# Mutating a nanobody against a bacterial acylphosphatase

The starting design was a nanobody modelled against the edge of a β-sheet and a neighbouring helix in a bacterial acylphosphatase.

Target: MDAQSTAEVRAHAFVHGRVQGVGFRNFVLQTARRLGLKGWARNRINGTVEVVAQGPKPAVEALLKALERGPALAYVTQVEVSWETPQPNEQTPFSLRATR

Starting nanobody: QVQLVESGGGSVQAGGSLRLSCVASGDTFSIKIMGWFRQAPGKEREGVAALTSNGRMMYYADSVKGRFTVSLDNAKNTVYLQMNSLKPEDTALYYCAANTRSTAISDFFENADYWGQGTQVTVSA

Backbone model:
Amino acid sequence: MDAQSTAEVRAHAFVHGRVQGVGFRNFVLQTARRLGLKGWARNRINGTVEVVAQGPKPAVEALLKALERGPALAYVTQVEVSWETPQPNEQTPFSLRATR
Amino acid sequence: QVQLVESGGGSVQAGGSLRLSCVASGDTFSIKIMGWFRQAPGKEREGVAALTSNGRMMYYADSVKGRFTVSLDNAKNTVYLQMNSLKPEDTALYYCAANTRSTAISDFFENADYWGQGTQVTVSA
Repeated sequence: MDAQSTAEVRAHAFVHGRVQGVGFRNFVLQTARRLGLKGWARNRINGTVEVVAQGPKPAVEALLKALERGPALAYVTQVEVSWETPQPNEQTPFSLRATR
Repeated sequence: QVQLVESGGGSVQAGGSLRLSCVASGDTFSIKIMGWFRQAPGKEREGVAALTSNGRMMYYADSVKGRFTVSLDNAKNTVYLQMNSLKPEDTALYYCAANTRSTAISDFFENADYWGQGTQVTVSA
């Protein structure tokens, strides 16, 4: 496709529910890498999973939809998302970060 | 064939709070996303917050994150915007909006299907 189809968007999400200790971060990692997304995920001390994803709009939207479902052992109650300006040096490949 | 009616606007001093309500009627079963836009005089209309009809996905503009909360009461077909820590920059006409054709939030913010008439929010210093 042409260069216009590679324009990037950036989503910053917090996933609430029974989402830690259930393989959620690895689920996000595998999904984001399959979709070719930049970014990272980490656990938060408040019990949420934080996700930053950057890339083509359809791929970011696919990841956001996947967050609503989560892995089989998770129970997602809410996903809060903000759109941010894309970062030219965003983490690639998609990686996990230390709990904060 | 969805109708949206906003309420709860008014005047408040900076630091104050307001709660906007939007009641949907008509073909409410078709609603997939509801949310809020605002337009200040001389500025372009901007998306403020939205959520999916199942209540599991919610979105906020960076300028209101942490201060505004969107919520939904499905029994009343009503979406709310709780606005805390209001600033003069929040002064605007606030519109309720809904999408019936797409579950993608970016589509909602680009081109919502249905709109209310708006409710004025004025925040004085």

Residues are numbered sequentially along each chain, not by an antibody scheme. All structures and changes in binding described here are predictions rather than measurements.

The nanobody's R56, M58 and Y60, in and just after CDR2, paired their backbone with target V79 and V81, extending the sheet. Between them, M57 lay against target L64, E68 and V79, and Y59 against target V81 and W83. R56 also formed a salt bridge with target E68. From CDR3, I105 rested on target W83, while S106 and E110 reached target E61 and K57 on the helix.

Each round mutated the parent, meaning the best nanobody so far.

## Round 1: M57V and I105L

With M57V and I105L, predicted binding was greatly reduced. The variant could not be placed reliably on the target. Short, β-branched valine may have failed to fill methionine's space among target L64, E68 and V79, although the change beside target W83 could also have contributed.

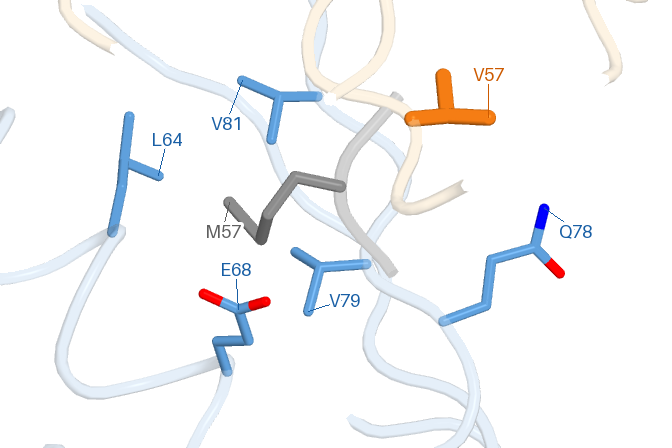
M57V laid onto the parent's pose near target L64, E68 and V79, with the old side chain gray, the new one orange and target residues blue. These views use one predicted model apiece and draw its polar contacts as dashes; the discussion ignores those that don't recur across predictions.

## Round 2: Y59F and S106T

Y59F and S106T were predicted to improve binding greatly, and the variant became the parent. F59, lacking tyrosine's hydroxyl, kept target V81 and W83 and also reached L64. T106, with an extra methyl group, gained packing on target W83 while retaining only the backbone hydrogen bond to E61. Nanobody T103 gained a hydrogen bond to target K65. Both mutations plausibly suited the nonpolar surface around the tryptophan.

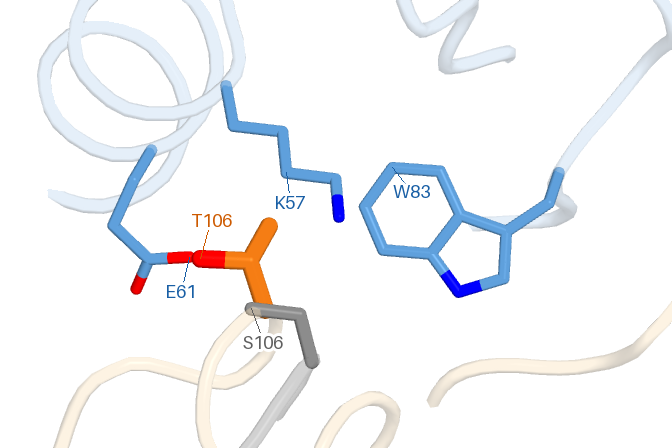
S106T with target K57, E61 and W83.

## Round 3: M58Y and T106Y

Predicted binding was essentially unchanged by M58Y and T106Y, so the parent stayed. Y58 reproduced methionine's contacts with target Q78 and E80, and Y106 extended its packing to target V9 and E61. Those gains may have been offset by the loss of a backbone hydrogen bond between nanobody Y60 and target W83.

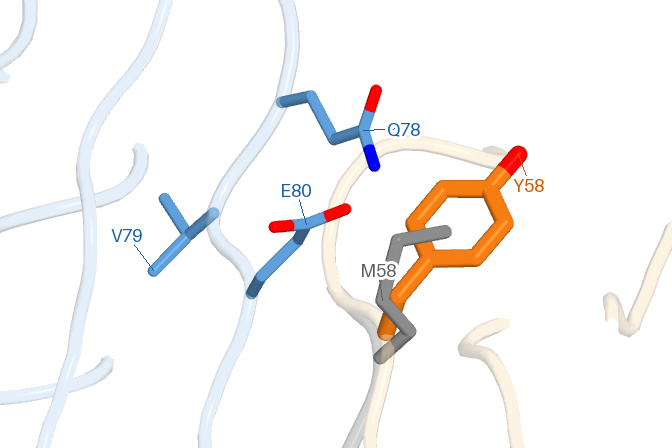
M58Y with target Q78, V79 and E80.

## Round 4: R56N and T103V

R56N and T103V were predicted to impair binding severely. N56 kept the backbone pairing but gave up arginine's packing and salt bridge with target E68 and its hydrogen bond to target V76. Nanobody N54 also let go of that glutamate. In CDR3, valine had no hydroxyl to bond with target K65. Both mutations thus appeared to loosen the hold on the helix.

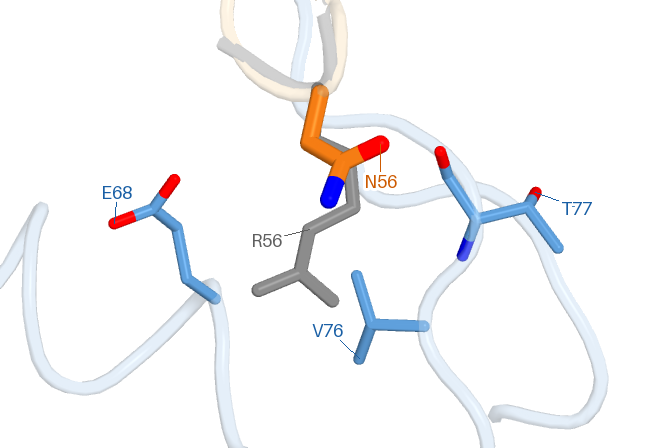
R56N with target E68, V76 and T77.

## Round 5: M57Y and I105Y

The pair M57Y and I105Y sharply reduced predicted binding. No dependable model of the complex emerged. Rigid rings may have been too bulky where methionine fitted between the target's helix and strand, or where isoleucine met target W83.

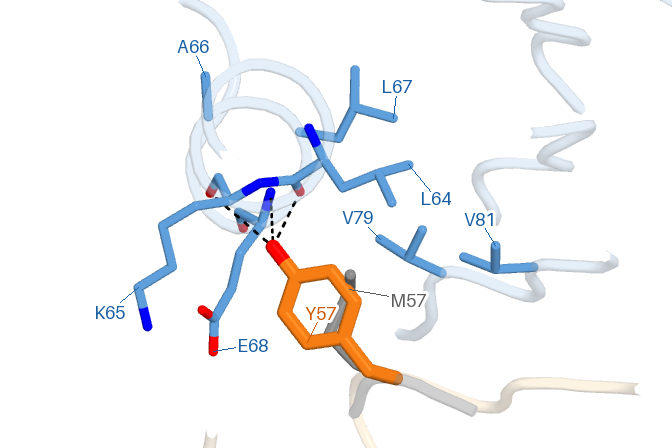
M57Y with target L64, K65, E68, V79 and V81.

## Round 6: R56Y and F59Q

Predicted binding fell steeply with R56Y and F59Q. The variant's position on the target was uncertain. Tyrosine could not supply arginine's salt bridge to target E68, and glutamine put a polar amide where phenylalanine had covered target L64, V81 and W83. Either could have been responsible.

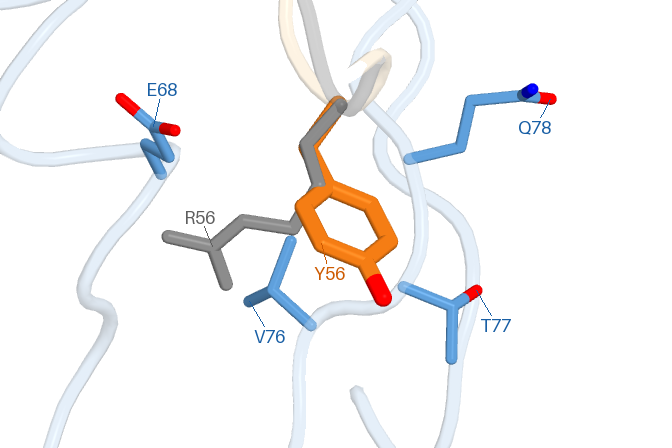
R56Y laid onto the parent's pose near target E68, V76 and Q78.

## Round 7: R56I and M58V

R56I and M58V improved predicted binding and were carried forward. I56 packed against target E68 and Q78, showing that the salt bridge was dispensable in the model. V58 kept target Q78 but no longer reached E80. Both retained their backbone pairing, and since β-branched residues favor an extended chain, they may have steadied the nanobody's strand.

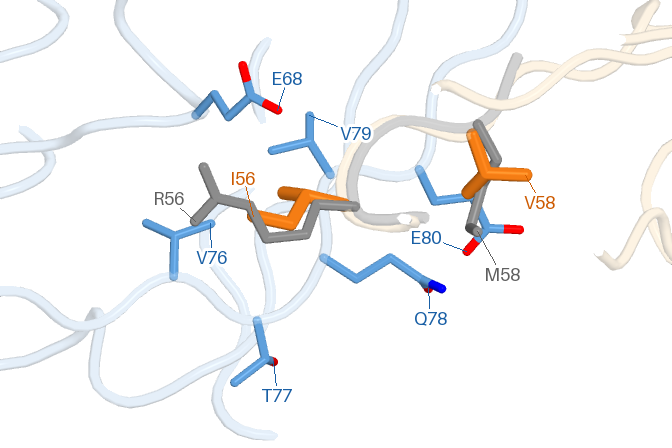
R56I and M58V with target E68, Q78, V79 and E80.

## Round 8: V58L and F109G

After V58L and F109G, predicted binding was much reduced. The modelling settled on no clear arrangement. F109 had only grazed target W83, so its direct contact hardly explained this, but exchanging a large ring for flexible glycine may have unsettled CDR3. A contribution from L58, on the paired strand, could not be excluded.

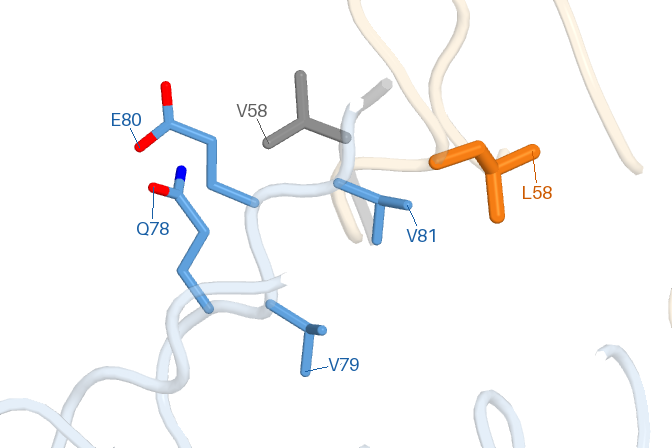
V58L laid onto the parent's pose near target Q78, V79, E80 and V81.

## Round 9: T52L and I56V

T52L together with I56V was predicted to impair binding strongly. V56, a carbon shorter than isoleucine, held target Q78 but lost E68, which suggested that β-branching alone was insufficient. Nanobody position 52 had only marginal contact with that glutamate before and after, though the larger leucine might have disturbed CDR2.

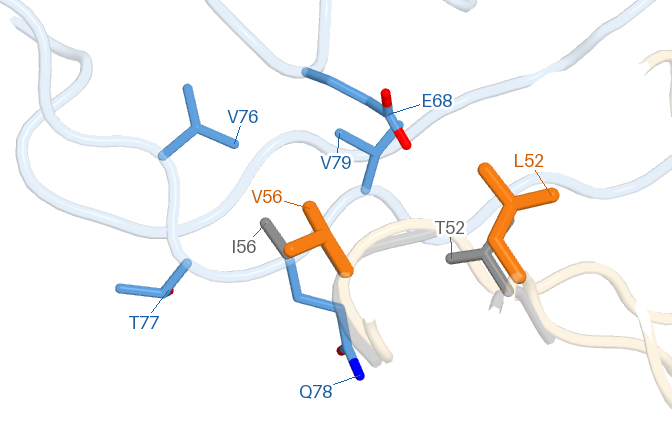
I56V and T52L with target E68, Q78 and V79.

## Round 10: I56L and I105N

Predicted binding was reduced by I56L and I105N. L56 kept target E68 but traded Q78 for T77. N105 hydrogen-bonded to target W83 while losing the backbone bond to E61, and nanobody T103 lost its bond to target K65. The new polar contact apparently did not compensate for these changes.

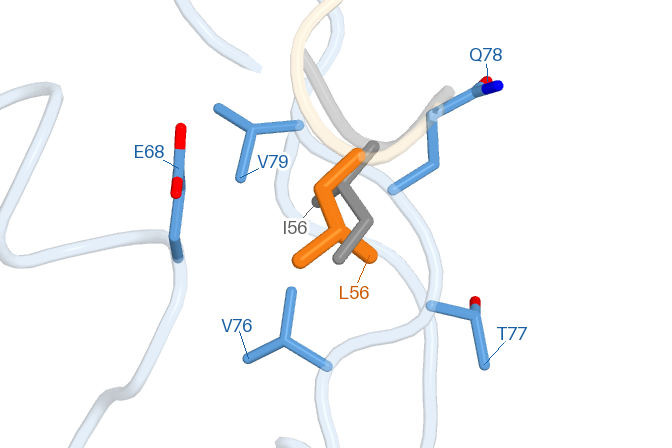
I56L with target E68, T77 and Q78.

## Round 11: I56H and V58F

Introducing I56H and V58F lowered predicted binding. H56 packed on target E68 but not Q78, while F58 lay across target Q78 and E80. Because a ring at nanobody position 58 had been tolerated in round 3, histidine was the likelier cause, though it was not tested alone.

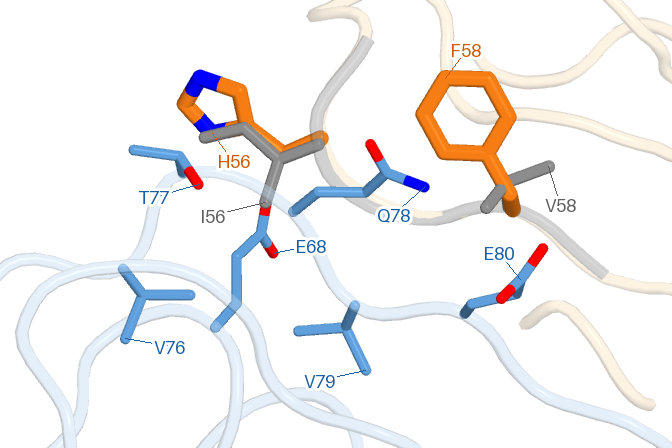
I56H and V58F with target E68, Q78 and E80.

## Round 12: V58K and F59Y

V58K and F59Y were predicted to impair binding. K58 added a hydrogen bond to target Q78 but formed no salt bridge with nearby E80. Y59 kept target V81 and W83 and lost L64, perhaps because its hydroxyl suited that nonpolar neighbour poorly.

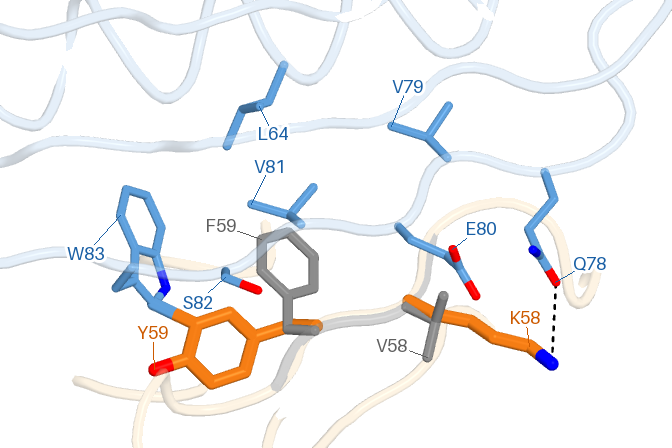
V58K and F59Y with target L64, Q78, E80, V81 and W83.

## Round 13: M57N and I105H

A large drop in predicted binding followed M57N and I105H. The complex could not be modelled with confidence. Both mutations put polar groups against largely nonpolar surfaces, around target L64 and V79 and at target W83, where shedding water would probably be costly.

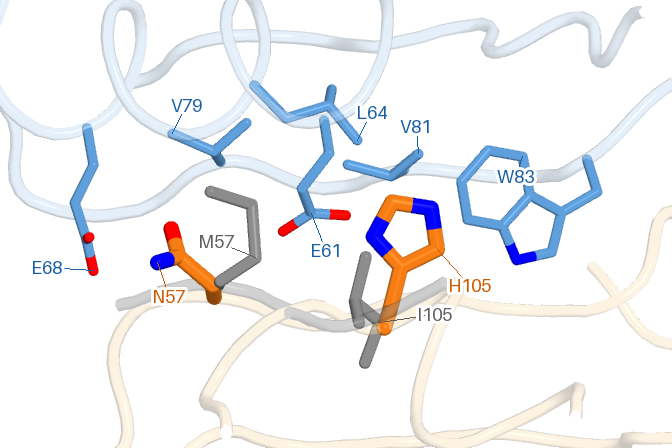
M57N and I105H laid onto the parent's pose near target L64, V79 and W83.

## Round 14: V58R and F59Y

With V58R and F59Y, predicted binding stayed about level, and the parent was kept. R58 packed on target Q78, and Y59 again lost target L64. CDR3 shed some contacts, but nanobody Y60 regained its backbone bond to target W83 and nanobody K65 formed a salt bridge with target E84. These framework gains may explain why arginine fared better than lysine in the otherwise identical round 12 variant.

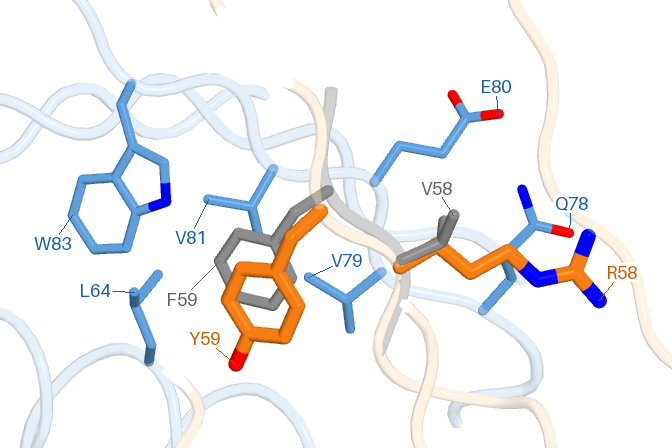
V58R and F59Y with target L64, Q78, V81 and W83.

## Round 15: M57L and V58I

M57L and V58I left predicted binding essentially unchanged and were not adopted. L57 kept target E68 and V79, though not L64, and I58 matched valine's contacts. Leucine seemed to preserve enough of methionine's size and nonpolar character to occupy the site.

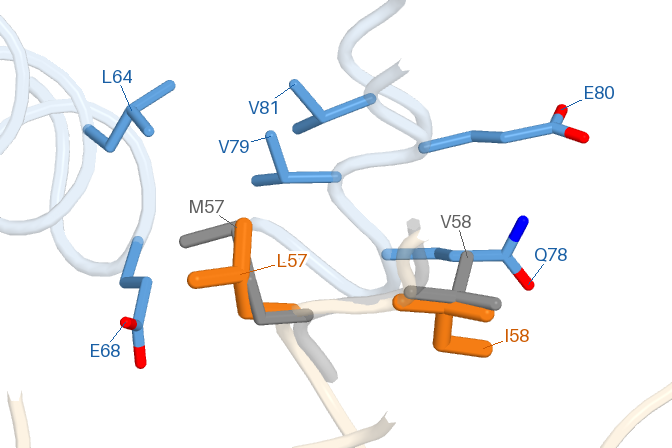
M57L and V58I with target L64, E68, Q78 and V79.

## Round 16: G55I and D107N

G55I and D107N made no appreciable difference to predicted binding, and the parent stood. I55 merely brushed target Q78, while N107 hydrogen-bonded to target K57, which aspartate had scarcely contacted. Both positions lay at the rim, where competition from water probably limits the value of such a bond.

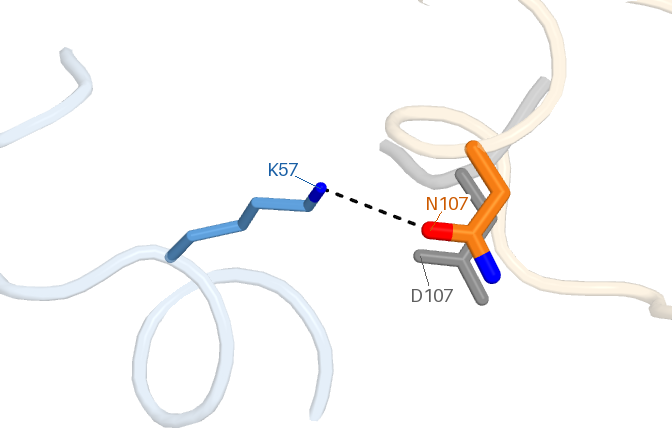
D107N with target K57.

## Round 17: M57L and I105L

Predicted binding was improved by M57L and I105L, giving a new parent. L57 behaved as in round 15. L105 kept target E61 and W83 and additionally reached V81, while nanobody Y60 gained a backbone hydrogen bond to target S82 and T106 packed on target E61. The broader nonpolar coverage by L105 was a plausible source of the gain. Its acceptance here also pointed to M57V as the problem in round 1, although the parents differed.

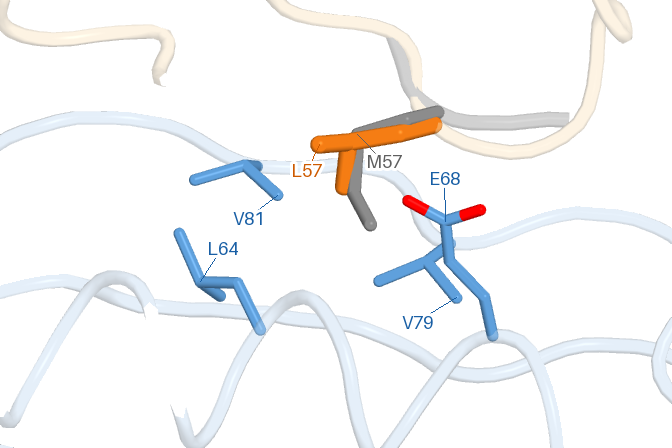
M57L with target L64, E68, V79 and V81.

## Round 18: I31L and F59Y

I31L and F59Y reduced predicted binding, leaving the parent in place. Position 31, in CDR1, had no persistent target contact with either side chain. Y59 packed on target S82 and W83, just as F59 did in this parent, so the contacts did not explain the decline.

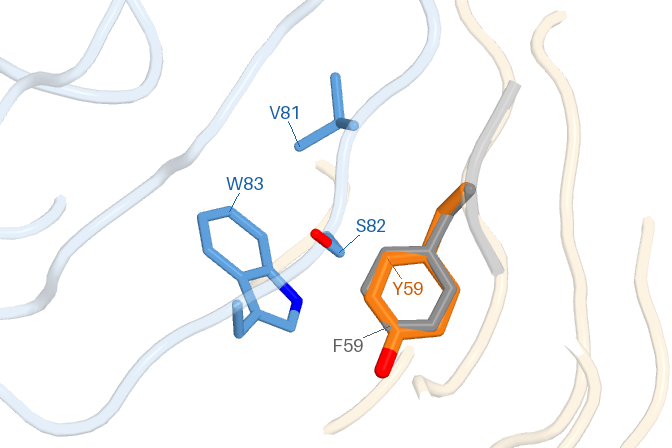
F59Y with target V81, S82 and W83.

## The final design

The best design overall came from round 17 and carried R56I, M57L, M58V, Y59F, I105L and S106T. Its interface was modelled confidently, and its predicted binding was greatly improved over the start.

Final nanobody: QVQLVESGGGSVQAGGSLRLSCVASGDTFSIKIMGWFRQAPGKEREGVAALTSNGILVFYADSVKGRFTVSLDNAKNTVYLQMNSLKPEDTALYYCAANTRSTALTDFFENADYWGQGTQVTVSA

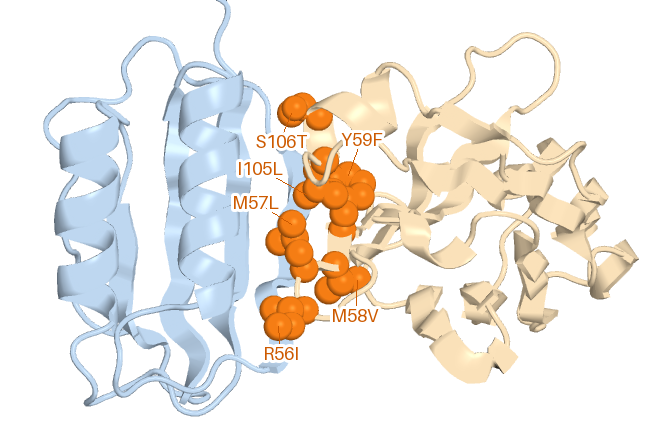
The final complex, with the target pale blue, the nanobody pale orange and the side chains that differ from the start as orange spheres.

## What this target wants from a binder

The predictions favor a strand that pairs with target V79 and V81 through nanobody positions 56, 58 and 60, supported by mostly nonpolar side chains. Isoleucine was preferred at 56, where it spanned target E68 and Q78. Position 57 suited leucine or methionine between helix and strand. Position 58 was more permissive, with valine sufficient, while 59 did best with phenylalanine beside target W83.

In CDR3, the predictions favor leucine at 105 against target V81 and W83, and threonine at 106 between target K57, E61 and W83. Polar links from nanobody N54 to target E68, and from nanobody E110 to target K57, persisted in the final design.

Designs with valine, asparagine or tyrosine at nanobody position 57, polar replacements at 59 or 105, or glycine at 109 mostly fared poorly, and extra hydrogen bonds at the rim brought no evident gain. Because the mutations came in pairs, these preferences remain inferences. Overall, the predictions favor well-fitted nonpolar packing around an intact strand pairing.